User: My target is a dienelactone hydrolase domain-containing protein from Alphaproteobacteria, possibly just one domain of it.

Target sequence: MGFAAHLPASGEVMVVGYSSGAIFAEALLSIVPERFAGAVLLRPEPLSSNFRFPGMPAKPILIVAGKHDERRRHDDAAVLTQQLKKAGAVVSLHVVDAGHGWAGRNTDVTLARSCLATVATDQRALLA

Starting 63-residue minibinder: MSKLLFIYENEEGYAVAELLAIYEDGKSQFLRYESSKKKLTSEEERIKFLEGILEKIDYVDNN

Predicted structure:
């Protein structure tokens, strides 16, 4: 909370986190949600089973879970989805036919690009 | 232009953050790179890594 007081108003940054990086992205969302226009969380887990995110009304968040992910509990993505929805986020949850690693050719990348394009519509980003 | 912050774990288990500019034609430009240079095992280490990420974003926003 201390360092968040020195940040500019809401930014146009999209955060994308994979595995432990998704956990870092969740921590960033919990500390300075206004700094990020949205998030893509690949193979995430909740920060804790009862975690409460700060308000982030209408913030677009994509969660991509692996159907066979042996490093996650089967309900991790669903729990995280509900935690973020309680904070007001617009959450899309996709379960792909993959383990902890990247799904087969381009599935995770395709979903991430689609989310980024949606968030960036007014800003003319990026996903050519 | 939009900015993308990508956070992942490299093959050595270190936290890595990459900040990129994404242009309307889909091309990207690498802006900043941060690596923990070790596995992060304490909350203090994780907070320090997060602060570094935010500092780099602020630097790019002001330049």
């Amino acid at each position: 909370m201390g360092f968040a007081a020195h940040l500019p108003a809401s930014g146009e940054v999209m955060v994308v986190g994979y595995s432990s990086g998704a956990i870092f992205a969740e921590a960033l969302l919990s500390i300075v949600p206004e700094r990020f226009a949205g998030a893509v969380l690949l193979r995430p887990e909740p920060l804790s089973s009862n975690f409460r995110f700060p308000g982030m009304p209408a913030k677009p968040i994509l969660i991509v879970a692996g159907k066979h992910d042996e490093r996650r509990r089967h309900d991790d993505a669903a729990v995280l989805t509900q935690q973020l929805k309680k904070a007001g986020a617009v959450v899309s949850l996709h379960v792909v036919d993959a383990g902890h690693g990247w799904a087969g050719r381009n599935t995770d990348v395709t979903l991430a690009r689609s989310c980024l394009a949606t968030v960036a519509t007014d800003q003319r980003a990026l996903l050519a | 232009m939009s900015k993308l912050l990508f956070i992942y774990e490299n093959e050595e288990g270190y936290a890595v953050a990459e900040l990129l500019a994404i242009y309307e034609d889909g091309k990207s430009q690498f802006l900043r790179y941060e690596s923990s240079k070790k596995k992060l095992t304490s909350e203090e280490e994780r907070i320090k890594f997060l602060e570094g990420i935010l500092e780099k974003i602020d630097y790019v926003d002001n330049n």

Where is the site?

Reply: It spans the target's strand from V13 to Y18 and nearby helical residues, including F24, L28 and R35. All structures and effects here are computed from predicted interfaces, not measured.

User: If we make F6I and R46F in the binder, do we lose affinity?

Reply: Yes, predicted affinity falls. In the binder's first strand, I6 only grazes the target's V16, which F6 packs against. In its helix, F46 meets the target's F24 as arginine does. The pose shifts, and either change could be responsible.

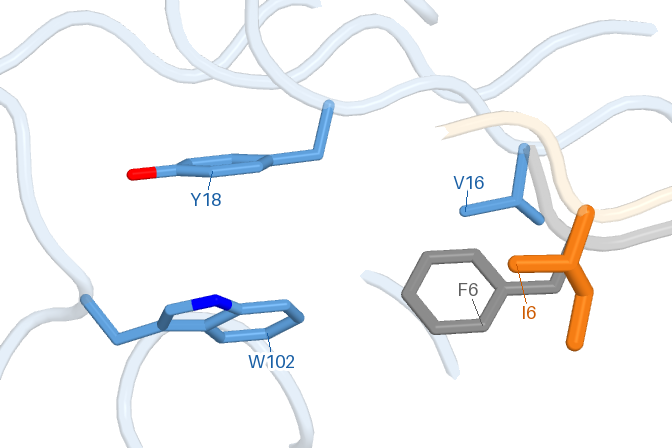
F6I near V16, Y18 and W102, with the old side chain gray, the new one orange and target residues blue. Dashes in these pictures mark polar contacts in a single prediction; some don't hold up in repeat predictions, and the text doesn't count them.

User: I'm deciding whether to order K3L. Does it bind better or worse?

Reply: Far worse, by prediction. The strand residue K3 lies against the target's V13 and forms a backbone hydrogen bond with M14. The mutant has no reliable pose, so contacts cannot explain the drop.

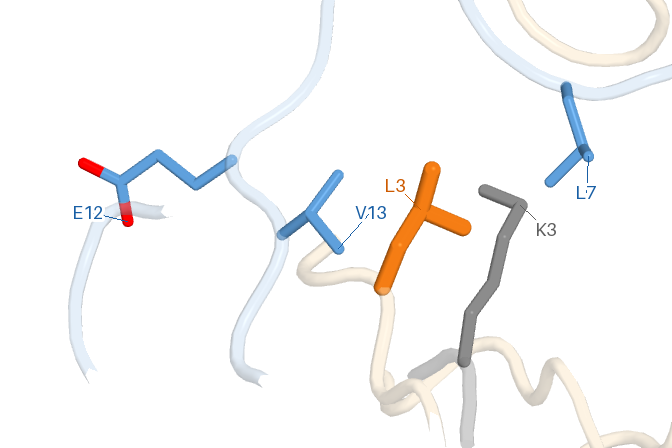
K3L beside the target's L7, E12 and V13.

User: Suppose I7L were introduced. What would happen to binding?

Reply: It is predicted to improve, making this the working design. Leucine keeps the strand's backbone bonds to the target's V16 and Y18 and its packing against V15, G21 and F24, and adds A25. Its different branching may fit better as the pose shifts.

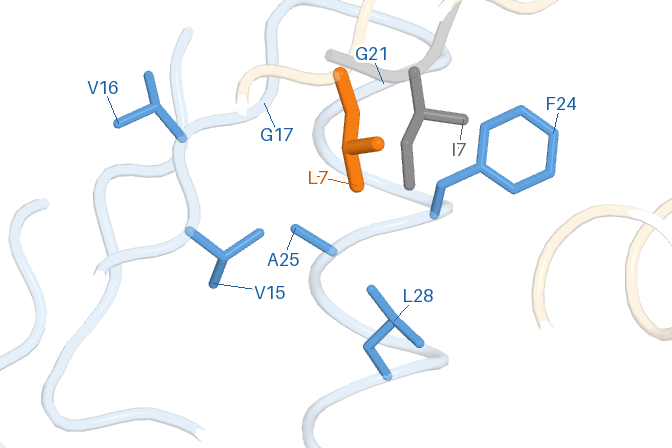
I7L among the target's V15, G21, F24 and A25.

User: Do L7I and L54I together cost affinity?

Reply: Yes, modelled affinity falls. Position 7 gives up the target's A25, while helix position 54 keeps L28 but loses V32 and F36. Thinner hydrophobic packing is a plausible cause.

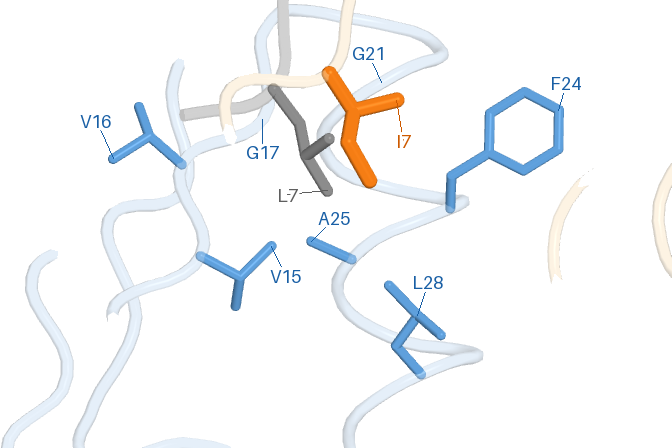
L7I with the target's V15, F24 and A25.

User: Is a mutant with S2M and D61E better or worse?

Reply: Better in the prediction, so both join the working design. In the opening loop, serine only brushes the target's E12, whereas the longer, nonpolar methionine reaches V119 and A120. Helix position 61 trades contact with the target's S10 for a salt bridge to R35. Either could help, and the pose also moves.

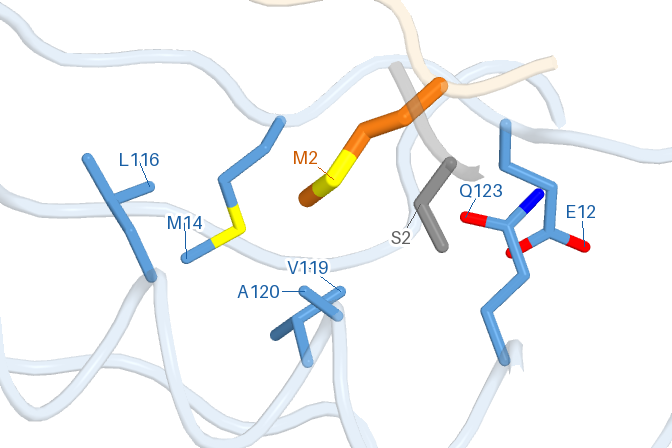
S2M near the target's E12, V119 and A120.

User: What would L4W, L5F and I53A do?

Reply: Predicted binding would weaken sharply. On the strand, W4 turns light contact into packing against the target's V16, A112, R113 and L116, and F5 adds L28 and F36. But the small A53 loses L28, and the shifted helix loses other contacts. A bulkier strand may crowd it out.

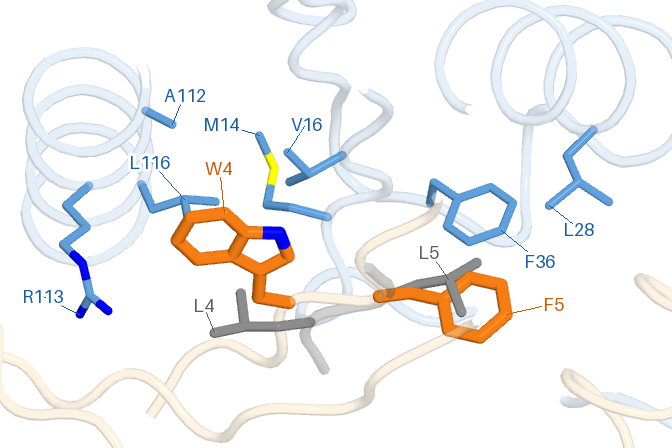
L5F and L4W amid the target's V16, L28, F36 and L116.

User: If we make A21E and L50I, does affinity drop?

Reply: Yes, steeply in the model. Binder position 21, in the second strand, has no lasting target contact either way. Helix residue L50 covers the target's F24, A27 and L28, while isoleucine keeps only L28. That may matter, though the glutamate could also disturb the binder's fold.

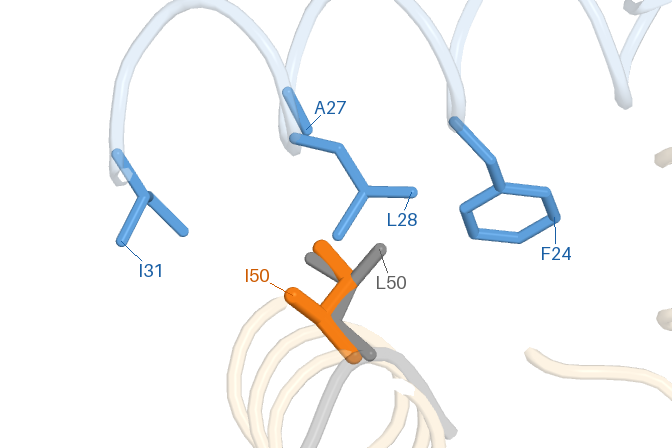
L50I facing the target's F24, A27 and L28.

User: Should I expect better or worse from K3H?

Reply: Expect much worse binding. Histidine keeps lysine's contacts and adds a backbone bond to the target's E12, yet binder residues F49, L50 and I53 each lose a contact. The local contacts don't explain this.

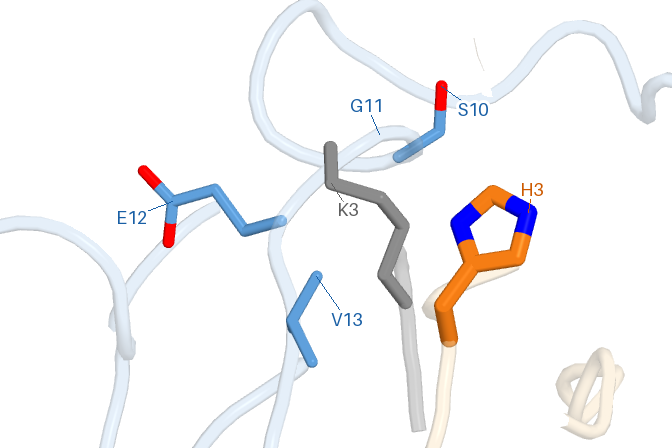
K3H beside the target's E12 and V13.

User: Suppose we introduce M1I, I53L and L54K?

Reply: Binding is predicted to weaken greatly. The binder's first residue trades backbone bonds with the target's S10, G11 and Q123 for packing on P8. Positions 53 and 54 both leave L28, and 54 also leaves V32. Lysine's charge probably suits that oily patch poorly.

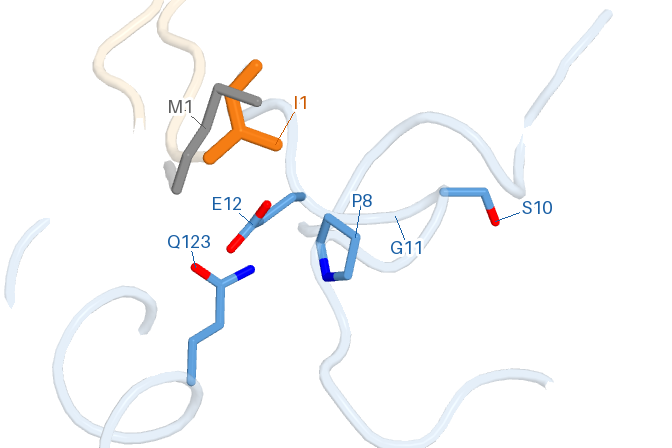
M1I near the target's P8, S10, G11 and Q123.

User: Do we lose affinity with K3R, L40V and L54H?

Reply: Yes, the computed loss is large. R3 keeps lysine's contacts and adds a backbone bond to the target's E12, and loop residue V40 meets F24 more fully than leucine. The more polar H54, however, loses L28 and V32, a possible cause in this shifted pose.

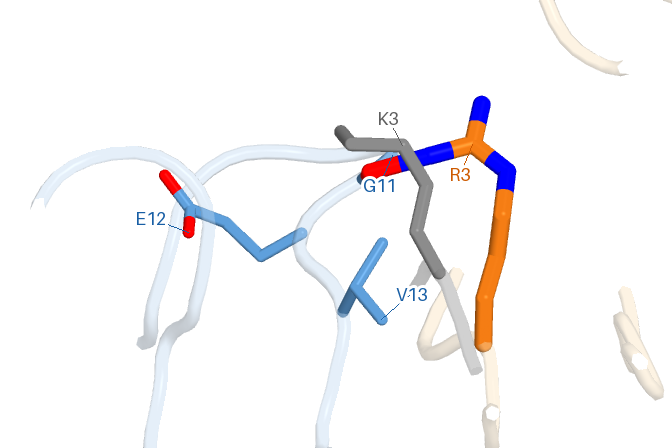
K3R beside the target's G11, E12 and V13.

User: Would an order with F6K and L50E bind better or worse?

Reply: Far worse, the model suggests, and it finds no dependable pose. Both changes put charges where nonpolar side chains meet the target's V16, F24, A27 and L28. Burying charge is usually costly.

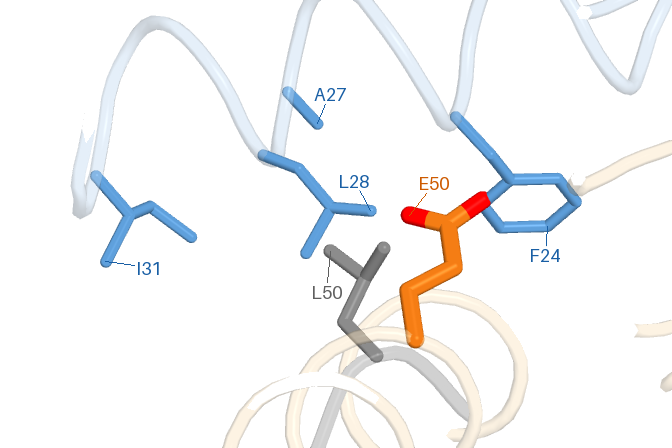
L50E laid onto the earlier design's pose, near the target's F24, A27 and L28.

User: What happens with F6I, F49L and L50M?

Reply: Predicted binding weakens markedly. I6 hardly reaches the target's V16, helix position 49 loses F24, and M50 keeps F24 and L28 but loses A27. All three stay hydrophobic, so shape seems to matter too.

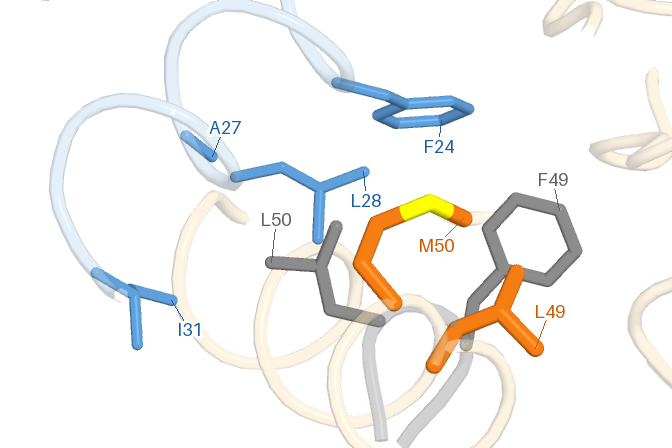
L50M and F49L facing the target's F24, A27 and L28.

User: If we make Y8W, L50R and I57L, is affinity lost?

Reply: Yes, a great deal by prediction. Strand position 8 still skims the target's Y18 and G21. R50 keeps leucine's contacts but brings charge to a nonpolar surface. Helix position 57 leaves the target's V13 and F36, just brushing R35. The charge or the lost packing may be responsible.

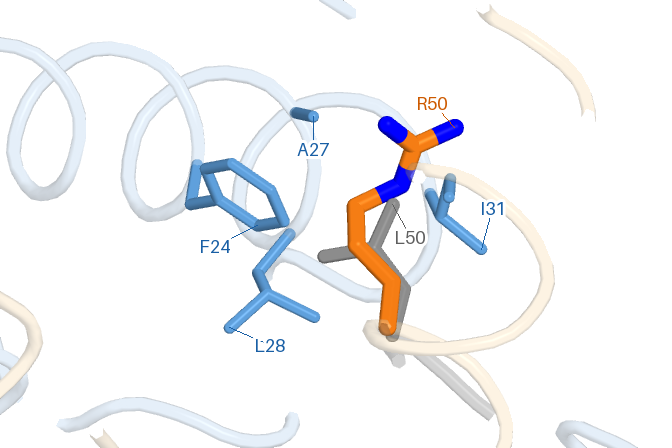
L50R against the target's F24, A27 and L28.

User: Better or worse with F6L and E24Y?

Reply: Much worse, as modelled. L6 still packs against the target's V16, and binder loop position 24 moves from the target's L127 to R124. Several helix contacts disappear, but the local ones offer no clear reason.

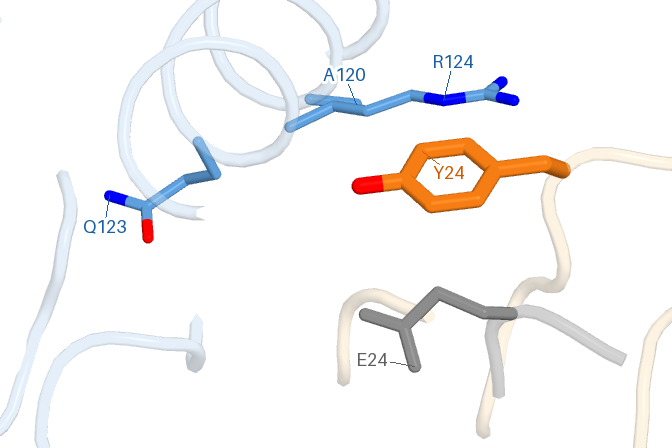
E24Y near the target's A120, Q123 and R124, with the old binder laid onto the new pose.

User: Suppose L5F, R46S and I57V were introduced?

Reply: Expect a large weakening. F5 adds the target's F36 and S46 still touches F24, but the shorter V57 loses V13 and F36. The pose shifts and the helix sheds further contacts, perhaps because it is less well anchored.

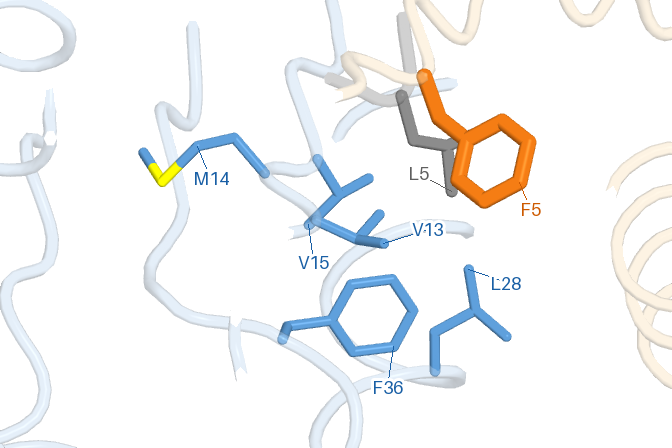
L5F among the target's V15, L28 and F36.

User: Do L7I, L54I and I57M lose affinity?

Reply: No, predicted affinity rises, and all three are kept. I7 and I54 preserve the leucines' contacts, while the long, flexible M57 adds the target's R35 to V13 and F36. The isoleucine pair fares worse earlier, but that mutant lacks S2M and D61E too, so methionine 57 cannot take sole credit.

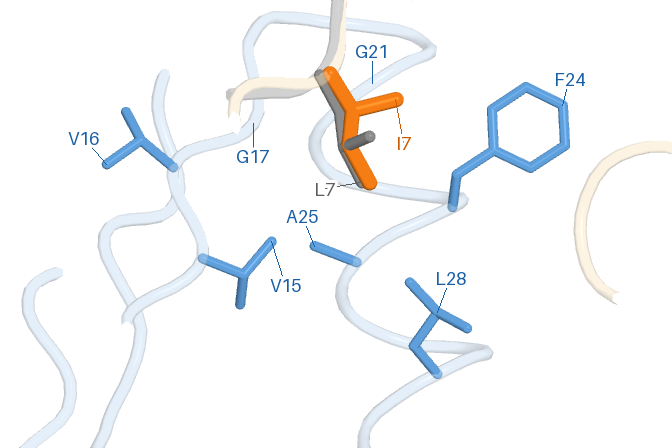
L7I amid the target's V15, G21, F24 and A25.

User: Which design is best overall?

Reply: That one. It differs from the start by S2M, L54I, I57M and D61E, and has a confidently modelled interface and far better predicted binding.

Final sequence: MMKLLFIYENEEGYAVAELLAIYEDGKSQFLRYESSKKKLTSEEERIKFLEGIIEKMDYVENN

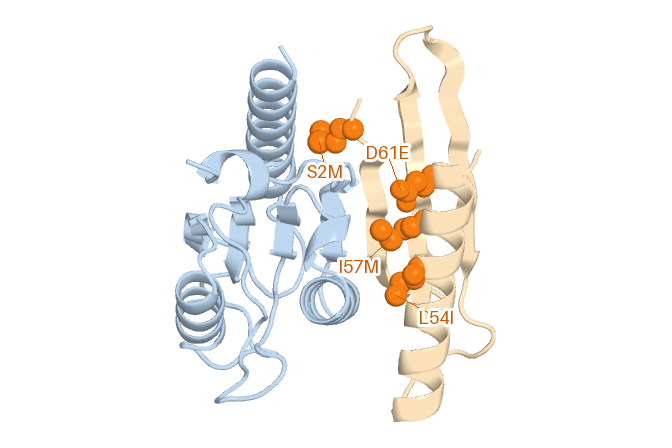
The final complex, with the target pale blue, the binder pale orange and side chains differing from the start as orange spheres.

User: What does this target want from a binder?

Reply: The predictions favor a strand whose positions 3, 5 and 7 pair with the target's backbone from E12 to Y18. They favor binder residues K3, L5 and F6, with leucine or isoleucine at 7 depending on the surrounding sequence.

The helix does best with a close-fitting nonpolar face: F49 and L50 on the target's F24, I53 and leucine or isoleucine at 54 on L28, and M57 across V13 and F36. At the edges, the best design has M2 near the target's A120, and acidic D58 and E61 paired with R35.

They disfavor replacing K3 and, with less certainty because those changes come in groups, replacing F6 or L50, putting polar residues at 54, shortening 53 or 57, and enlarging 4 or 5.